Mutating a minibinder against a bacterial antibiotic biosynthesis monooxygenase

Target, a bacterial antibiotic biosynthesis monooxygenase: MLIKTTGKTKHALPFSCAANSTERLSCSGAEASLLIIIAGVIRLDPSRIEEALKAAWPHVQGGQSQSGCLDYDWSFHPQEAGCIHVFERWKNEEALEAHLAGPHYKNMLATLGRFGVTAAEVSKYRIDAQSPVYDSSGKPRADFF

Starting minibinder: SPTQQTLNFLLAMIVVAPDDPEAAATTYESIKKYRDAGEASQEEFNAFMEQARQAVGKVNDKVKDASVEEFVAFLQKKLDEVKAKRNQ

Predicted complex (target, then binder):
Amino acid sequence: MLIKTTGKTKHALPFSCAANSTERLSCSGAEASLLIIIAGVIRLDPSRIEEALKAAWPHVQGGQSQSGCLDYDWSFHPQEAGCIHVFERWKNEEALEAHLAGPHYKNMLATLGRFGVTAAEVSKYRIDAQSPVYDSSGKPRADFF
Amino acid sequence: SPTQQTLNFLLAMIVVAPDDPEAAATTYESIKKYRDAGEASQEEFNAFMEQARQAVGKVNDKVKDASVEEFVAFLQKKLDEVKAKRNQ
């Protein structure tokens, strides 16, 4: 089992990290231990999006510091003004639940609320398989191995 | 028209900071704009505001016994105050 432990920004992950290996759990109780990815977009006034992200920074940093947080990134969408990309990776459901019940998440929502969020499409994904995009010969592959 | 995911997110934003008038009022403005633009019906707006009143009432005693009309009037008053500050 491979885990990125930094809880840091998106450019801290080493390319040769053992996190490129695949491990799958199959018992019914194991689903609560699976990785959770949060991914999506939030929309607000394009003229206020940089201000909103700056105001949210302390709460982003708080989320990044939480136990079981592997990634926590809220950033501009490069092609669509007024859009924030959300990408988070949580060790398991318990870690995500603690975050959602905690002050960093609540303060994040309150902060964003001041800037007039108009739309949100953010989903969670339970991960039962992970493998690298490139195999040991350097070939990109769509199948899991 | 707003998706259900959007409405649920806006509801969560109102609930997390019921005493933060700028956040609550600005979020209310987003919902009101959907109705004013014809992208949500008056019935959908009323249903959302009752849902919001009930959810906030669980964590804020000032709202617990308020009617939905009183709750909306409170948010509208806060929105008017926020807008007045923007013009100063």

All structures and binding outcomes described here were computed, and none has been measured.

1. The first round changed binder Phe9 to Tyr, Ala17 to Ser and Ala23 to Arg, and predicted affinity was lower than for the starting design. Phe9, in the first helix, had rested against target Ile42, Leu109, Val117 and Ala120. Tyrosine met only target Ala120 and Val122, suggesting that its hydroxyl suited the nonpolar patch poorly. Binder Ser17 lost contact with target Ala110, while Arg23 hydrogen-bonded to that residue's backbone but brought a positive charge close to target Arg114.

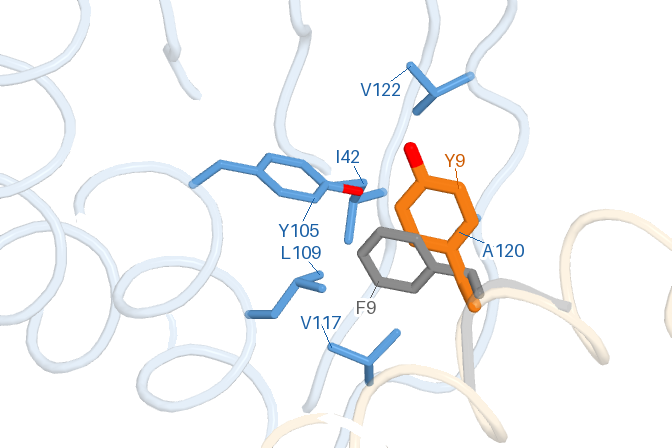
Binder Phe9 to Tyr, with the old side chain in gray, the new one in orange, and target residues including Ile42, Leu109, Val117 and Ala120 in blue. These views use one predicted model apiece and draw its polar contacts as dashes; the text goes by what most predictions agree on, which may be fewer bonds.

2. Gln5 to Leu, Ala12 to Gln and Glu22 to Asp, again made in the starting binder, were predicted to be tolerated but were not kept. Position 5 exchanged a hydrogen bond to the backbone of target Val122 for contact with target Glu121, and Gln12 leaned more fully on target Leu109. The shorter Asp22 lost the salt bridge to target Arg114, so gains and losses may have cancelled.

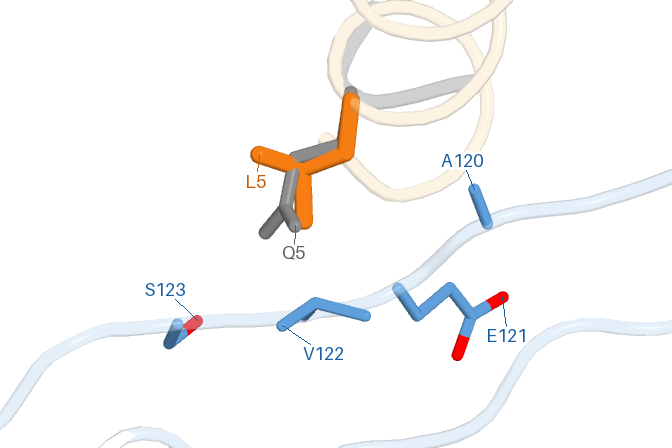
Binder Gln5 to Leu beside target Glu121 and Val122.

3. Thr26 to Val, alone in the binder's second helix, was predicted to improve binding. Threonine had lain against target Arg114. Valine only grazed the target from Gly113 to Gly116, but binder Ala23 gained contact with target Arg114. Replacing a hydroxyl with a methyl group preserves the branched shape, and the less polar surface may have let the helix settle more favorably. This became the best design so far.

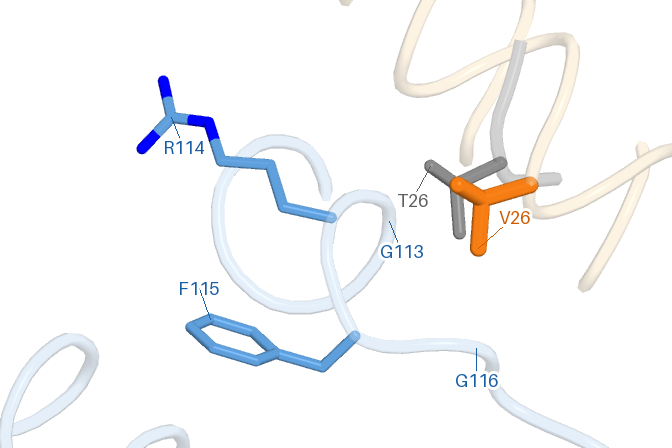
Binder Thr26 to Val opposite target Gly113, Arg114, Phe115 and Gly116.

4. Together, Pro2 to Leu, Ala23 to Leu and Ser30 to Asp were predicted to be severely damaging. No reliable bound arrangement emerged, leaving only the old contacts as clues. Binder Ala23 had fitted against target Gly113 and Arg114, where leucine may have been too large. Binder Ser30 had hydrogen-bonded to the backbone of target Val117, and a charged aspartate cannot replace a hydroxyl as a donor.

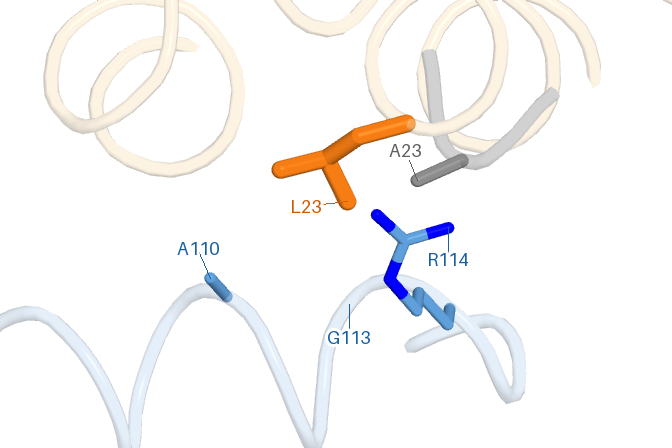
Binder Ala23 to Leu near target Ala110, Gly113 and Arg114.

5. With Leu10 to Val, Ala12 to Tyr, Met13 to Asp and Ser30 to Pro, predicted affinity was far lower than for the best design so far. The binder could not be placed with confidence. Its Met13 had covered target Leu109, Leu112, Gly113 and Val117, a nonpolar surface on which burying a charge would probably be costly. Proline also removed the Ser30 hydroxyl and could have distorted the second helix.

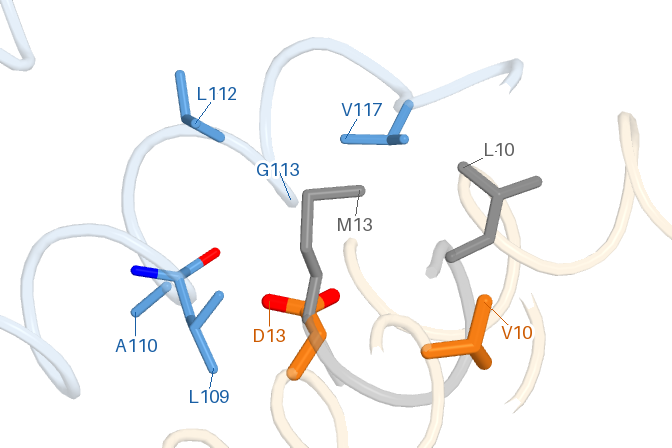
Binder Met13 to Asp and Leu10 to Val facing target Leu109, Leu112, Gly113 and Val117.

6. Thr6 to Ser, Val16 to Asp and Ala17 to Ser were predicted to impair binding. Binder Ser6 kept contact with target Ala119 and a hydrogen bond to target Ala120, although the bond between the two backbones disappeared. Binder Asp16 put a charge against target Leu109, and positions 16 and 17 both loosened their hold on target Ala110. New contacts from binder Thr3 and Leu10 apparently did not compensate.

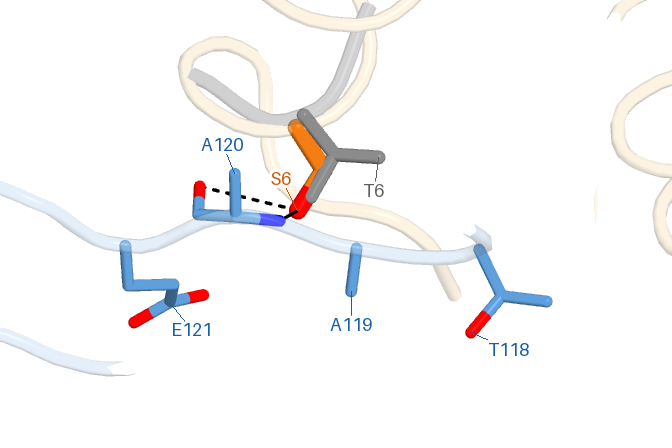
Binder Thr6 to Ser alongside target Ala119 and Ala120.

7. This round combined Gln5 to Leu, Thr6 to Leu, Val26 to Tyr and Arg86 to Tyr, and was predicted to be highly damaging. The modelled complex was too uncertain to show new contacts. Binder Thr6 had sat close to a target strand, hydrogen-bonded to its Ala120, and a larger side chain without a hydroxyl may have disrupted that fit. The other mutations could also have contributed.

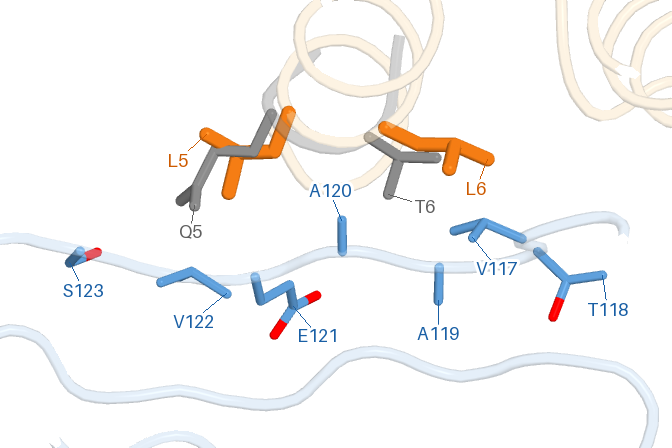
Binder Thr6 to Leu and Gln5 to Leu along target Val117 through Ser123.

8. Pro2 to Lys, Met13 to Phe, Val16 to Trp and Thr27 to Val were predicted to impair binding greatly. Again there was no dependable model of the complex. Binder Met13 and Val16 had both met the target helix carrying Leu109, and rigid aromatic rings may have needed more room than that surface allowed.

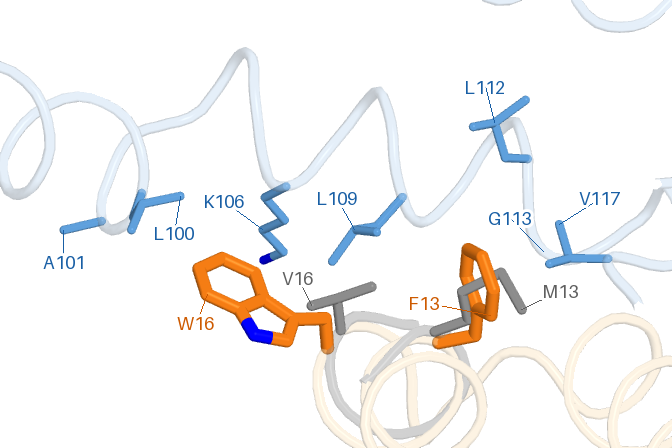
Binder Met13 to Phe and Val16 to Trp near target Lys106, Leu109, Leu112 and Gly113.

9. Predicted affinity was much lower after Phe9 to Gln, Leu10 to Ala and Arg86 to Lys. Binder Gln9 touched only target Ala120, and Ala10 no longer reached target Val117, so much of the hydrophobic contact was gone. The hydrogen bond from binder Ser30 to target Val117 also vanished. Binder Lys86, still positive and still near target Arg48, presumably offered no relief.

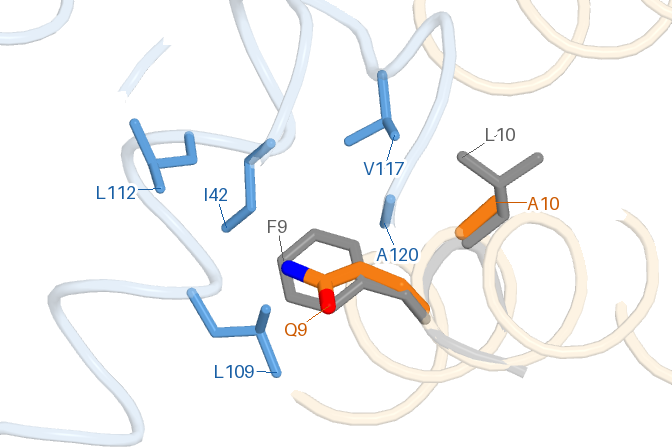
Binder Phe9 to Gln and Leu10 to Ala with target Ile42, Leu109, Val117 and Ala120.

10. Pro2 to Asn, Val26 to Glu and Ser30 to Arg were predicted to be strongly damaging. Binder Asn2 gained a hydrogen bond to target Glu121, and Glu26 formed a salt bridge with target Arg48. However, binder Arg30 lay against target Thr118 without serine's bond to target Val117. Binder Leu10 also left that valine, and Thr6 lost its backbone-to-backbone bond with target Ala120. The new polar pairs seem to have been worth less than the close fit they replaced.

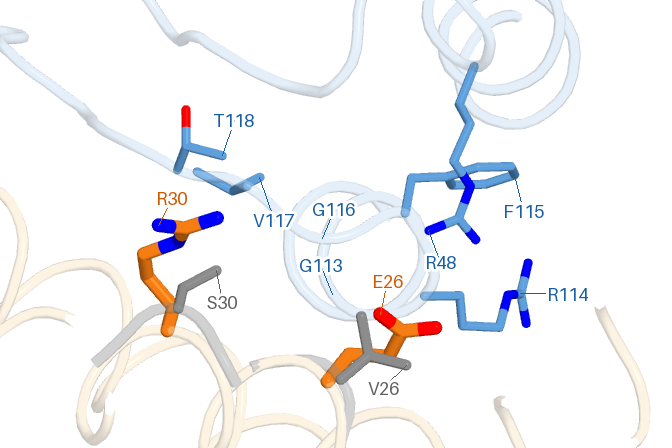
Binder Val26 to Glu and Ser30 to Arg near target Arg48, Val117 and Thr118.

11. Mutating Met13 to Ile, Val26 to Tyr and Thr27 to His gave lower predicted affinity. Binder Ile13, which branches close to its backbone, kept target Leu109 and Val117 but lost Leu112 and Gly113. Binder Tyr26 and His27 made fuller contacts than their predecessors, including a histidine hydrogen bond to the backbone of target Val117. Their bulk may have displaced neighbors, since binder Asp20 and Ala23 both parted from target Arg114.

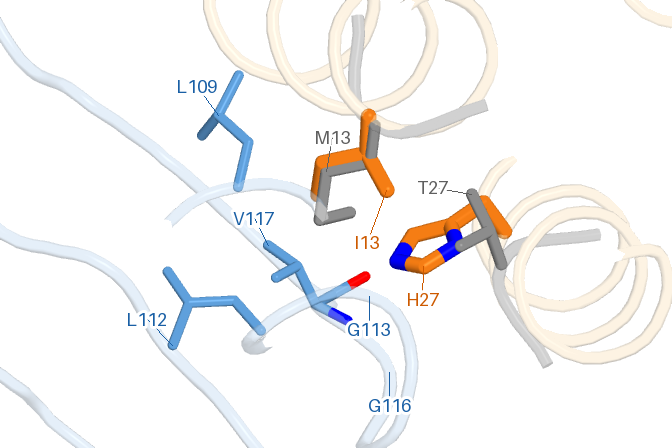
Binder Met13 to Ile and Thr27 to His opposite target Leu109, Gly113 and Val117.

12. Pro2 to Leu, Phe9 to Ile and Asp20 to Ala were predicted to impair binding severely. Binder Ile9 reached only target Ala120, suggesting that hydrophobicity without the ring's shape was insufficient. Ala20 also gave up the binder loop's salt bridge to target Arg114, and Leu2 lost contact with target Glu121.

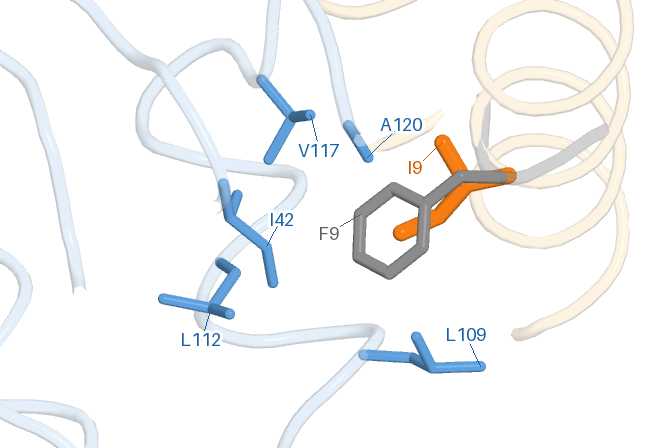
Binder Phe9 to Ile among target Ile42, Leu109, Val117 and Ala120.

13. The single mutation Gln5 to Ser was predicted to be tolerated. Serine lost the hydrogen bond to the backbone of target Val122 and merely brushed target Ala120 and Glu121, so that bond probably contributed little. The best design so far still carried only Thr26 to Val.

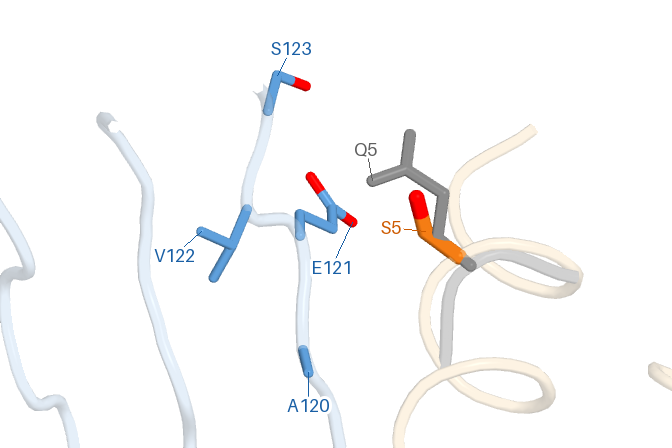
Binder Gln5 to Ser beside target Ala120, Glu121 and Val122.

14. Thr6 to Ser, Met13 to Leu and Glu44 to Lys were predicted to be advantageous. Binder Leu13 lost target Leu112 but held Leu109, Val117 and, unlike isoleucine, Gly113. Leucine favors helices and is less flexible than methionine, which may have helped. Binder Ser6 kept a hydrogen bond to target Ala120, though not the one between backbones, and Lys44 in the third helix made no lasting target contact. The contacts did not clearly explain the gain. All three mutations were carried forward.

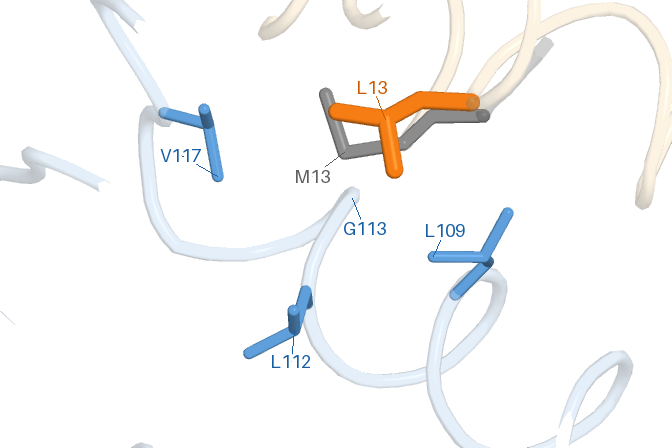
Binder Met13 to Leu facing target Leu109, Leu112, Gly113 and Val117.

15. After Pro2 to Ser, Gln5 to Glu, Ser6 back to Thr and Phe48 to Met, predicted affinity was higher. Binder positions 2 and 6 kept their partners, Met48 made no stable target contact, and Glu5 sat near the like charge of target Glu121. The gains appeared elsewhere: binder Val16 reached target Tyr105, Ala17 met target Lys106, and Asp19 formed a salt bridge with that lysine. A small shift of the binder may have been responsible, though no single mutation could be credited. This became the best design so far.

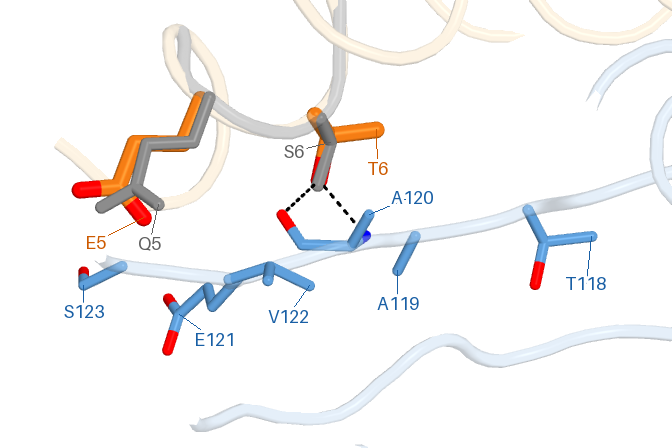
Binder Ser6 to Thr and Gln5 to Glu along target Ala119, Ala120 and Glu121.

16. Ser2 to Gln, Phe9 to Met, Ala17 to Leu and Tyr34 to Phe were predicted to be very damaging. Binder Met9 retained target Ile42 and Ala120 but not Leu109 or Val117. Binder Phe34 lacked the hydroxyl that had bonded to the backbone of target Thr118. In the binder loop, Leu17 touched target Leu109 in place of Lys106, and the Asp19 salt bridge broke. Any of these losses could have mattered.

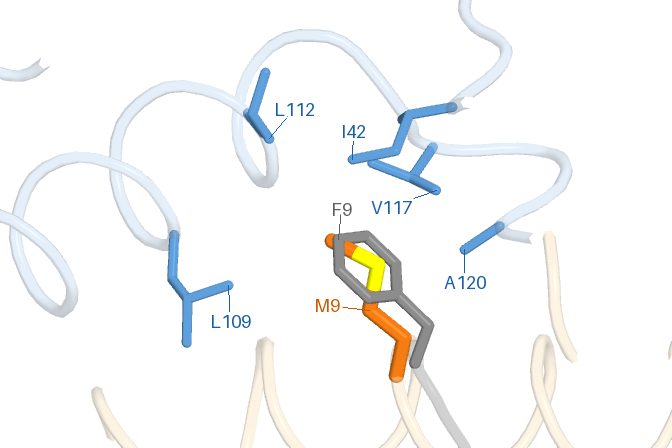
Binder Phe9 to Met with target Ile42, Leu109, Val117 and Ala120.

17. Glu5 to Val, Thr6 to His, Val16 to Gln and Glu22 to Trp left predicted affinity far lower. Binder His6 and Trp22 kept the contacts of the residues they replaced, and Val5 met target Glu121. The polar Gln16, however, lost target Tyr105 and Lys106, and binder Ala17 and Asp19 also separated from that lysine. Loosening this end of the interface may explain part of the decline.

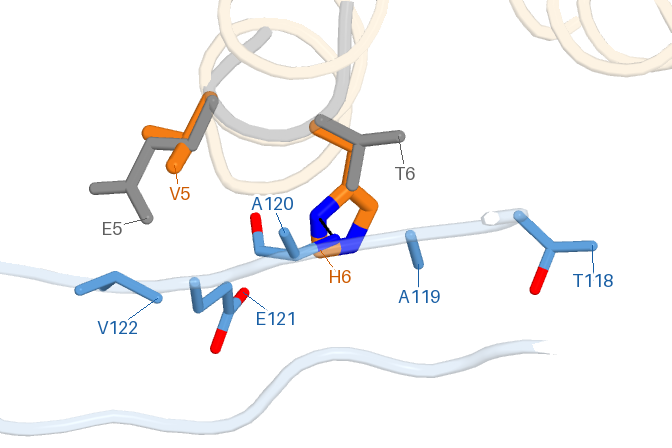
Binder Thr6 to His and Glu5 to Val beside target Ala119, Ala120 and Glu121.

The best design overall came from round 15, with a confidently modelled interface and far higher predicted affinity than the start. It carried Pro2 to Ser, Gln5 to Glu, Met13 to Leu, Thr26 to Val, Glu44 to Lys and Phe48 to Met.

Final minibinder: SSTQETLNFLLALIVVAPDDPEAAAVTYESIKKYRDAGEASQEKFNAMMEQARQAVGKVNDKVKDASVEEFVAFLQKKLDEVKAKRNQ

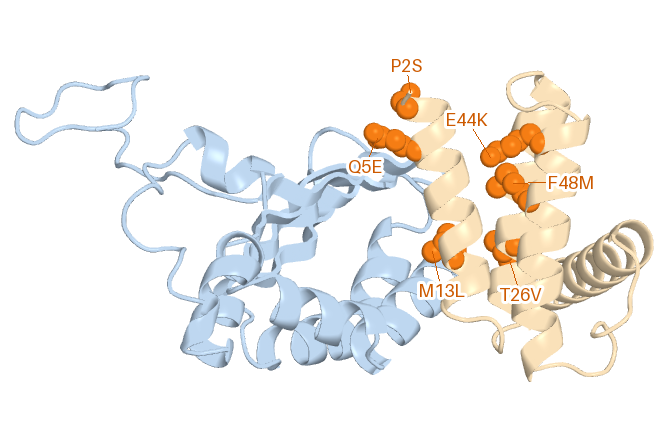
The whole final complex, with the target in pale blue, the binder in pale orange, and side chains that differ from the start as orange spheres.

For this target, the predictions favor a hydrophobic helix face over target Ile42, Leu109, Val117 and Ala120, built from binder Phe9, Leu10, Leu13 and Val16. Every design that replaced Phe9 or Val16 had lower predicted affinity, although each carried other mutations too. Around this core, they favor hydroxyl-bearing residues that hydrogen-bond to the target backbone: Thr or Ser at binder position 6, Ser at 30 and Tyr at 34. Compact side chains appear to suit positions 17, 23 and 26, with Val26 the only predicted gain isolated by a single mutation. Binder Asp19 and Asp20 complement target Lys106 and Arg114, while position 5 accepts varied residues. The predictions argue against polar or charged groups in the core, aromatic bulk at 13 and 16, and large side chains on the contact face of the second helix, even when these add a hydrogen bond or salt bridge.